Nanobody changes against RelE

The target is the translation repressor RelE from Alphaproteobacteria, possibly one domain of it: MNKPFWKVVFTTKSEKTFFKLEVKVQKQIQGYLRTKIATSMNPRRLGKPLSGKLSGFWRYRVGDYRLICSIQDDELIVLMVTIGHRKDIYH

The starting nanobody, numbered sequentially along its chain, is: QVQLQESGGGLVQTGGSLRLSCKASGRTDLGQANAWSRQAPGKQREFVASITRSIGRTYYSGSVKGRFTVSRDNAKETVYLQMNDLKPEDSAVYYCAAARILVGAGDLSSYDYWGRGTQVTVSS

In silico complex, binder last:
Amino acid sequence: MNKPFWKVVFTTKSEKTFFKLEVKVQKQIQGYLRTKIATSMNPRRLGKPLSGKLSGFWRYRVGDYRLICSIQDDELIVLMVTIGHRKDIYH
Amino acid sequence: QVQLQESGGGLVQTGGSLRLSCKASGRTDLGQANAWSRQAPGKQREFVASITRSIGRTYYSGSVKGRFTVSRDNAKETVYLQMNDLKPEDSAVYYCAAARILVGAGDLSSYDYWGRGTQVTVSS
């Protein structure tokens, strides 16, 4: 039985942030998302849930960067909301 | 399995115009980024143009910049390539592509799905 693939979607803000990153970082994030997240496997098998003011969001780590996402199960979408360097993204 | 279907190819005279279309088959969408590539006989497939879904960021190869325009109609789940001021060197099979995630400029290797192609022939 073929399982549907999860889609990774970027918000307008996160897409703009992504293209401002160094090309090396862009490729690292692309590789992670393509091979680990945008698959038929459970996107929650990796990363961690966030709490507090960010409750309901999910976080992935790629090198020095953090990907904050909203996982939308009904649509099979991992929505990339925020991309930032670990020093800048949250407490 | 996602399949892409190109249409709009054909024979046109130098200086003419064509508009190519690309739709995803079945219930699949066009993904997060789309590209057009082309391949002439005896040559390697080359990047032509690309567009992202969210902000519509476009990229063009130097050989087509200013003459070709890539666009996306999300309501129709269709990607277009408007080709103006066509030249004989534009003759090729044109392929449409889609990717599940964002893809940078000119990076054809990162696209997940490709169409079967549509022939464009530009006569002198």
């Amino acid at each position: 039985m073929n399982k549907p693939f999860w889609k990774v979607v970027f918000t307008t803000k996160s897409e703009k942030t992504f293209f401002k990153l160094e090309v090396k970082v862009q490729k690292q994030i692309q590789g992670y998302l393509r091979t680990k997240i945008a698959t038929s496997m459970n996107p929650r098998r990796l990363g961690k849930p966030l709490s507090g003011k960010l409750s309901g969001f999910w976080r992935y780590r790629v090198g020095d960067y953090r990907l904050i996402c909203s996982i939308q199960d009904d649509e099979l979408i991992v929505l990339m909301v925020t991309i930032g360097h670990r020093k800048d993204i949250y407490h | 399995q996602v399949q892409l279907q190109e249409s709009g190819g054909g024979l046109v005279q130098t200086g003419g115009s064509l508009r190519l279309s690309c739709k995803a088959s079945g219930r699949t969408d066009l993904g997060q980024a789309n590209a057009w590539s082309r391949q002439a006989p005896g040559k390697q497939r080359e990047f032509v143009a690309s567009i992202t879904r969210s902000i519509g960021r476009t990229y063009y190869s130097g050989s087509v910049k200013g003459r070709f325009t890539v666009s996306r109609d999300n309501a129709k789940e269709t990607v277009y390539l408007q080709m103006n001021d066509l030249k004989p060197e534009d003759s090729a099979v044109y392929y449409c592509a889609a990717a599940r995630i964002l893809v940078g400029a000119g990076d054809l290797s990162s696209y997940d799905y490709w169409g079967r192609g549509t022939q464009v022939t530009v006569s002198s």

All structures and binding effects described here are a model's predictions, not measurements.

1. D107L, in CDR3, leaves the prediction about level. Asp107 only grazes Lys27 on a target helix, whereas leucine rests against it. The binder's Tyr59 and Ile101 gain contacts with the target's Phe19 and Leu33, but its Leu102 loses a backbone hydrogen bond to the target's Gln30. Gains and losses may cancel, and the starting design remains the current lead.

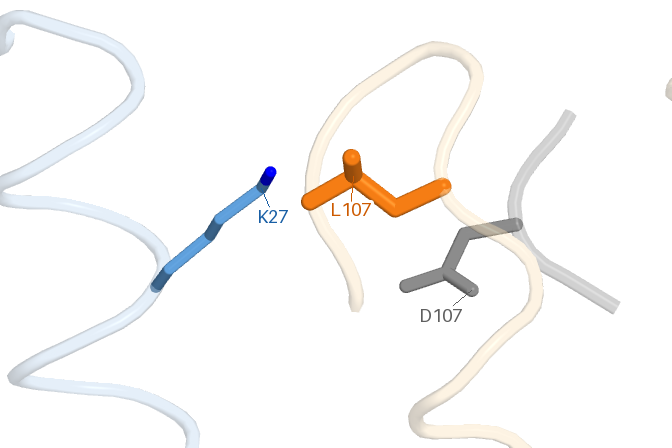
D107L beside the target's Lys27, with the old side chain in gray, the new one in orange and target residues in blue. The close-ups each come from a single predicted structure, whose polar contacts are dashed; a bond that most other predictions lack is treated as absent in the text.

2. With I101R, in CDR3, the modelled interface deteriorates. Ile101 lies against the target's Val8, on a strand, and Gln30, on a helix. The arginine variant cannot be placed reliably, so its contacts are unknown. A long, charged side chain is plausibly a poor substitute for a compact hydrophobic one here, and isoleucine stays.

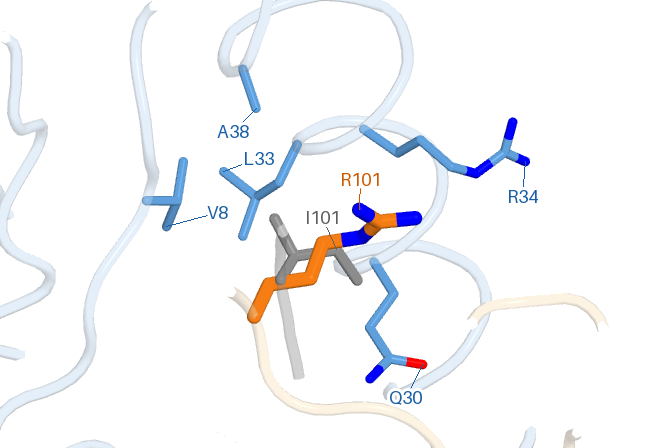
I101R with the target's Val8, Gln30, Leu33, Arg34 and Ala38.

3. I55H in CDR2 and S110K in CDR3 together make little difference to the prediction. His55 touches the same target residues as isoleucine, Thr12, Glu15 and Lys16, but lacks the backbone hydrogen bond to Glu15. Lys110 gives up serine's backbone hydrogen bond to the target's Arg34 and leans on Gln30 instead. Neither change is kept.

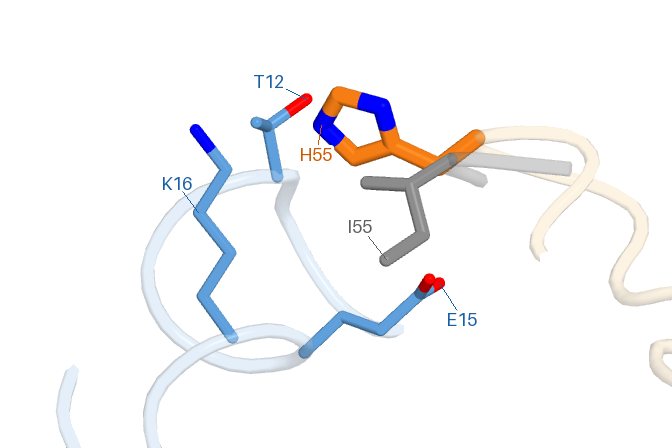
I55H with the target's Thr12, Glu15 and Lys16.

4. D29W in CDR1, paired with S110D, comes out ahead in the prediction. Trp29 replaces a salt bridge to the target's Lys7 with simple packing against that residue. Asp110 keeps the backbone hydrogen bond to the target's Arg34 and adds a salt bridge to Lys27, a natural match for a helix carrying both positive residues. This trial alone cannot divide the credit, and both changes enter the current lead.

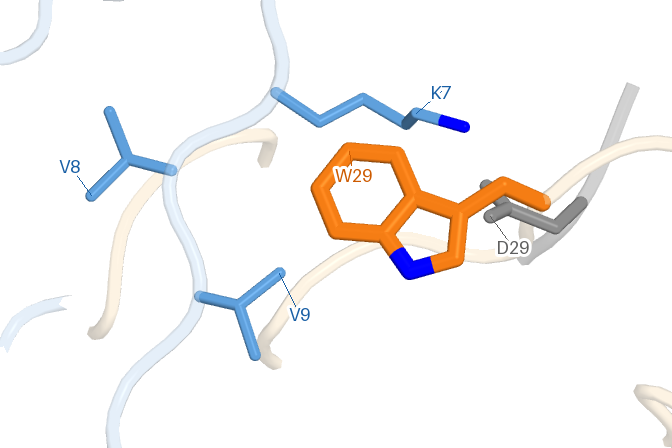
D29W with the target's Lys7, Val8 and Val9.

5. I55A is expected to help. Alanine loses isoleucine's contact with the target's Thr12 but still meets Glu15 and Lys16 and keeps the backbone hydrogen bond to Glu15. Nearby, the binder's Ser54 gains a backbone hydrogen bond to Thr12, and Thr52 takes over from Ser54 in lying against Glu15. The smaller side chain may let CDR2 settle more comfortably. Ala55 is carried forward.

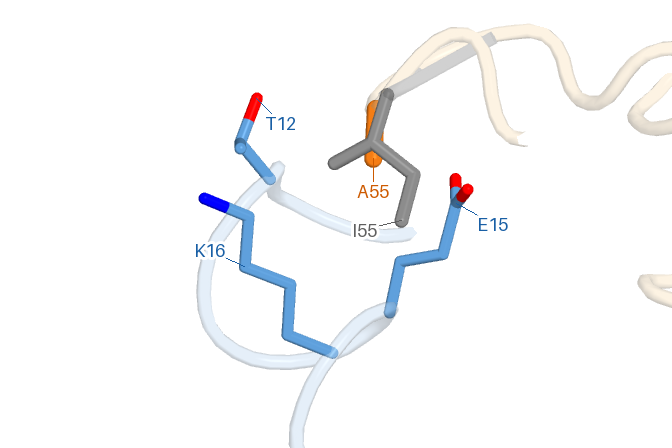
I55A with the target's Thr12, Glu15 and Lys16.

6. D112Y, in CDR3, falls far behind in the prediction. Asp112 forms a salt bridge with the target's Arg34, and with tyrosine the model finds no dependable binding arrangement. A bulky, neutral ring cannot supply that countercharge, which suggests the ion pair helps anchor the loop. The current lead keeps Asp112.

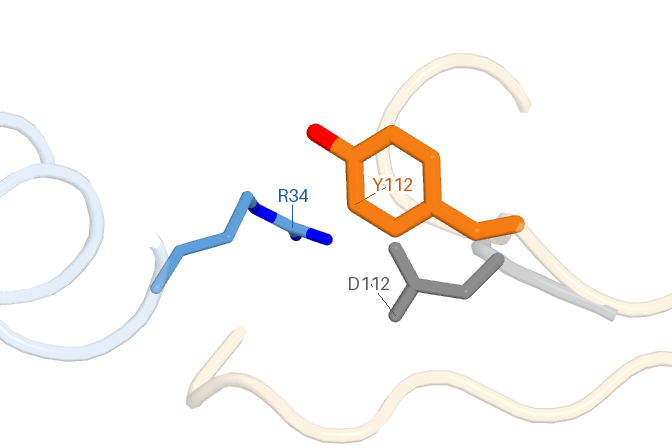
D112Y, laid onto the earlier design's pose, beside the target's Arg34.

7. Under T52Y and R57N, both in CDR2, the modelled interface deteriorates sharply. Thr52 hydrogen-bonds to the target's Glu15 and touches both Glu15 and Phe19, while tyrosine retains only Phe19. Arg57 also lies against Phe19, but the shorter asparagine has no lasting contact. The binder's Ser54 loses its bond to the target's Thr12 too, and a new salt bridge from Asp107 to the target's Lys27 does not compensate. Either change could be responsible, and both are dropped.

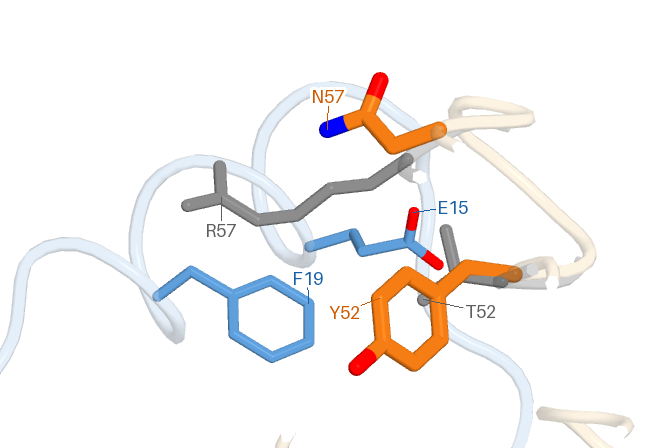
T52Y and R57N with the target's Glu15 and Phe19.

8. S54V in CDR2 with A105N in CDR3 is superior by the score. Ser54 hydrogen-bonds to the backbone of the target's Phe10 and, through its own backbone, to Thr12 and Glu15. Valine merely brushes Val9 through Thr12 and Glu15, so these contacts do not explain the gain. Asn105 just reaches the target's Lys27, where alanine had no steady partner, and the binder's Asp107 forms a salt bridge to that lysine, which may matter more. Both changes join the current lead.

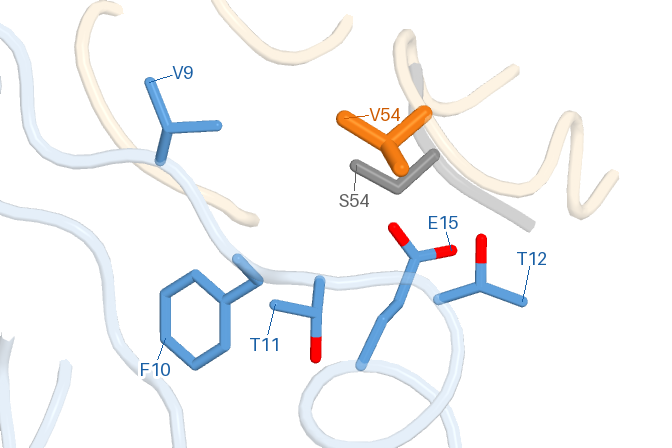
S54V with the target's Val9, Phe10, Thr11, Thr12 and Glu15.

9. With W29D, a return to the starting residue, the modelled interface improves. Tryptophan only rests against the target's Lys7, whereas aspartate restores the salt bridge. This strand lysine appears to prefer an opposite charge to a large aromatic surface. The result also hints that S110D drove the gain in trial 4, although the background has since changed. Asp29 is retained.

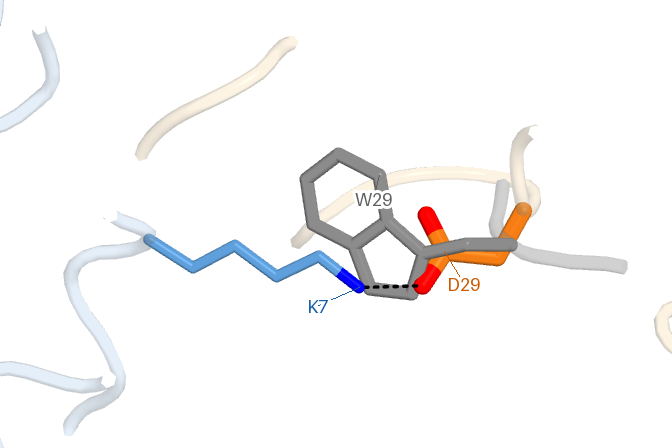
W29D beside the target's Lys7.

10. Q32E in CDR1 and G56L in CDR2 finish roughly even with the current lead. Glutamate has nearly the shape of glutamine and makes the same faint contact with the target's Val8 and Val9, finding no partner for its charge. Leu56 loses glycine's marginal contact with the target's Glu15 and gains no other. Neither is adopted.

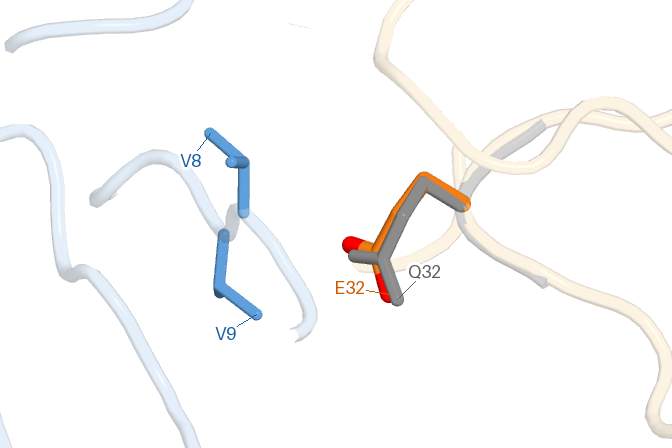
Q32E with the target's Val8 and Val9.

11. R100K and G104V, both in CDR3, are together expected to hurt. Arg100 lies against the target's Phe5 and hydrogen-bonds to the backbone of Ala38, despite sitting near the like-charged Arg34. Lysine keeps the charge but loses both contacts and only skims Val8. Val104 adds packing with the target's Val23, Gln26 and Lys27, yet the binder's Leu102 loses its backbone hydrogen bond to the target's Gln30. The lost contacts may outweigh the new ones, and the pair is set aside.

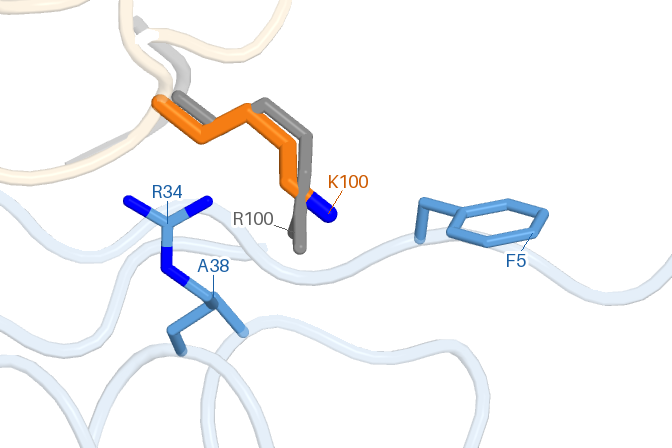
R100K with the target's Phe5, Arg34 and Ala38.

12. D110V is inferior by the score. Valine preserves the backbone hydrogen bond to the target's Arg34 and settles against Gln30, but it cannot form aspartate's salt bridge to Lys27. Since the backbone bond survives, the comparison points to the negative charge as the useful feature. Asp110 stays.

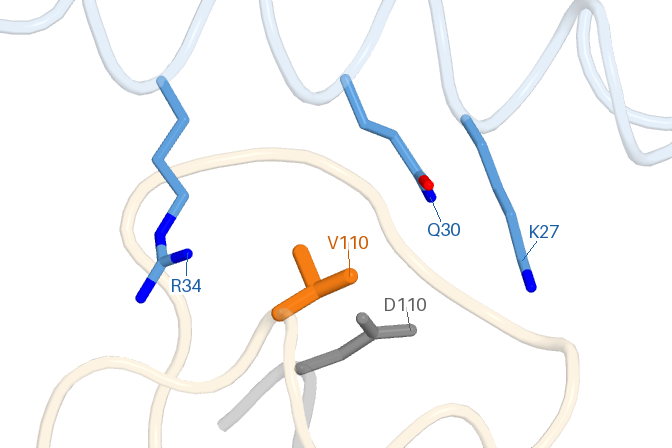
D110V with the target's Lys27, Gln30 and Arg34.

13. The CDR3 pair L102E and G104L comes out far behind in the prediction. Leu102 nestles among the target's Phe10, Glu15, Phe18 and Phe19. Glutamate loses Phe18 and Phe19 and brings a negative charge close to Glu15. Leu104 contacts Phe19 more fully than glycine does, and the binder's Arg57 gains a salt bridge to Glu15, without rescuing the design. An acid in this largely aromatic patch is the likelier cause, though it is not tested alone. Both changes are discarded.

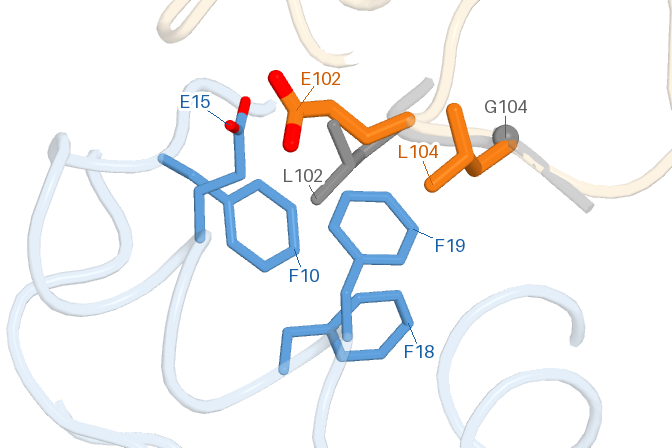
L102E and G104L with the target's Phe10, Glu15, Phe18 and Phe19.

14. Combining Q32L with R57F is expected to hurt substantially. Leu32 touches the target's Val8 and Val9 as lightly as glutamine does. Phe57 keeps arginine's contact with the target's Phe19 and adds Lys16. The contacts offer no clear explanation for so large a drop, and the current lead takes neither change.

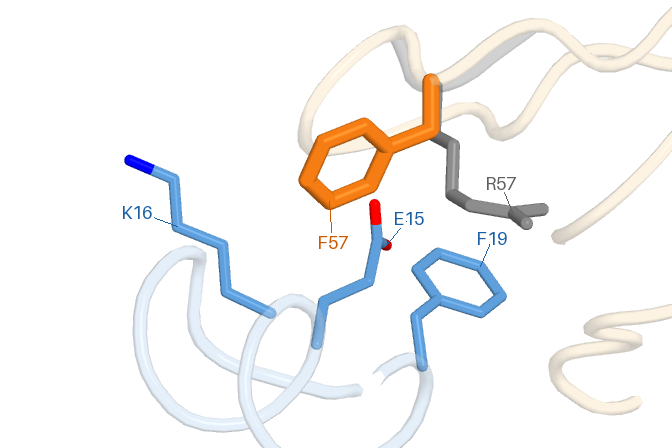
R57F with the target's Glu15, Lys16 and Phe19.

15. Q32N on its own is markedly inferior by the score. Where glutamine only grazes the target's Val8 and Val9, asparagine hydrogen-bonds to the Val8 backbone, and the binder's Ile101 gains contacts with the target's Val8 and Leu33. These additions do not account for the loss. Length or shape may matter, since both asparagine and leucine appear in much poorer designs while glutamine-shaped glutamate does not. Gln32 remains.

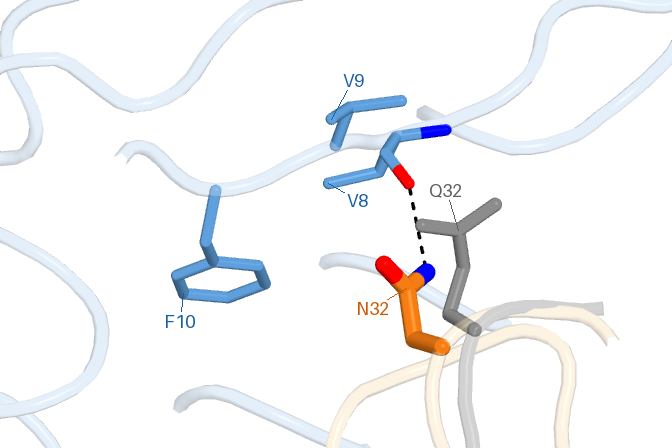
Q32N with the target's Val8, Val9 and Phe10.

16. R100F and S109G, both in CDR3, leave the modelled interface about as good as before. Phe100 gives up the contact with the target's Phe5 and the hydrogen bond to Ala38, but lies against Pro4, Arg34 and Ala38 and removes the like-charge pairing with Arg34. These effects may balance. Position 109 has no steady target contact as serine or glycine. The current lead is unchanged.

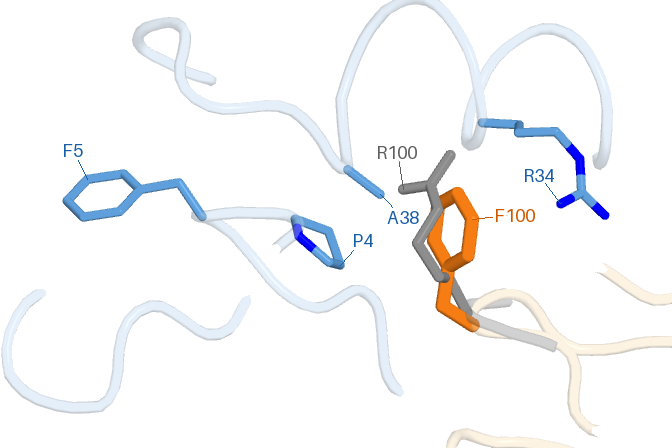
R100F with the target's Pro4, Phe5, Arg34 and Ala38.

17. V54F sends the design far behind in the prediction. Valine lightly touches the target's Val9, Phe10, Thr11, Thr12 and Glu15, where a strand turns into a helix, while phenylalanine contacts Val9 alone. The ring is probably too large for a spot that accommodates serine or valine. Val54 is kept.

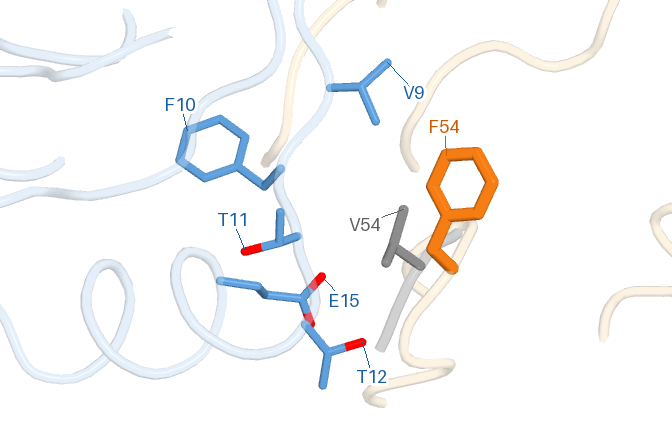
V54F with the target's Val9, Phe10, Thr11, Thr12 and Glu15.

18. The modelled interface deteriorates with D107K. Aspartate's salt bridge to the target's Lys27 gives way to two neighboring positive charges, and the binder's Asp110 loses its own bridge to Lys27. Repulsion and the lost ion pairs are the likely cause. This fits trial 1, where neutral leucine was tolerated at a stage when Asp107 formed no bridge. Aspartate stays.

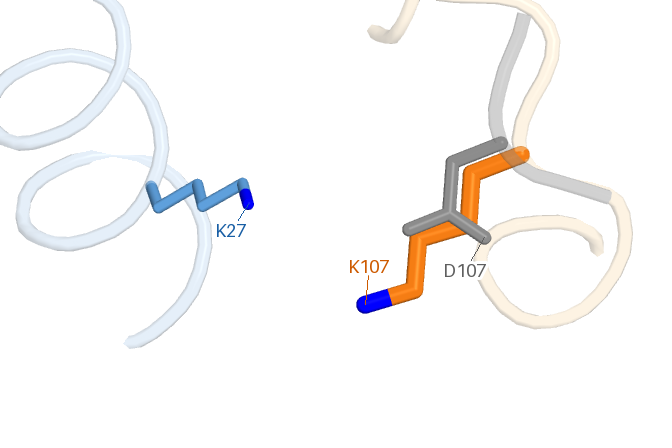
D107K beside the target's Lys27.

19. N105A, restoring the starting residue, comes out behind in the prediction. Asparagine lightly touches the target's Val23 and Lys27, and alanine holds neither contact. This single change suggests that Asn105 contributed to the gain in trial 8, although its contacts are too slight to show clearly how. The current lead keeps it.

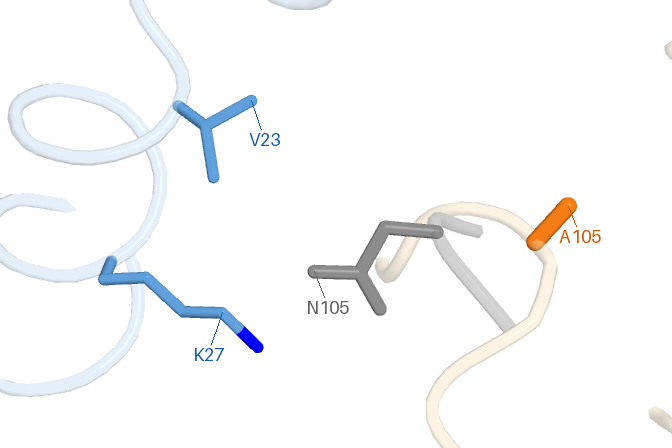
N105A with the target's Val23 and Lys27.

The best design overall is the one reached in trial 9, which differs from the start by S54V, I55A, A105N and S110D. It comes out far ahead of the start in the prediction, and its interface is modelled with confidence.

Its sequence is: QVQLQESGGGLVQTGGSLRLSCKASGRTDLGQANAWSRQAPGKQREFVASITRVAGRTYYSGSVKGRFTVSRDNAKETVYLQMNDLKPEDSAVYYCAAARILVGNGDLSDYDYWGRGTQVTVSS

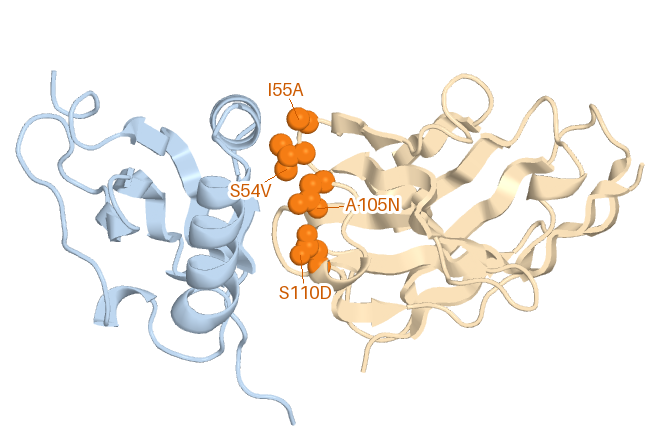
The whole final complex, with the target in pale blue, the binder in pale orange and side chains that differ from the start as orange spheres.

Against this target, the predictions favor a hydrophobic center with acidic residues around it. In the binder's CDR3, Leu102 fills the patch formed by the target's Phe10, Phe18 and Phe19, and Ile101 lies against the target's Gln30 and Arg34. The binder's aspartates meet the target's positive charges: Asp29 pairs with Lys7, and Asp107 and Asp110 with Lys27. Asp112 also appears important, although its earlier bridge to the target's Arg34 is not among the final modelled contacts.

In CDR2, the predictions favor small side chains at positions 54 and 55, with Thr52 hydrogen-bonding to the target's Glu15 and Arg57 lying against its Phe19. They also favor keeping the binder's Gln32 and Asn105, despite their light contacts. Binder position 100 seems to accept arginine or phenylalanine.

The predictions argue against arginine at binder position 101, lysine at 107, a large ring at 54 or 112, asparagine at 32, and probably an acid at 102. They also discourage trading the salt bridges at 29 and 110 for hydrophobic contact.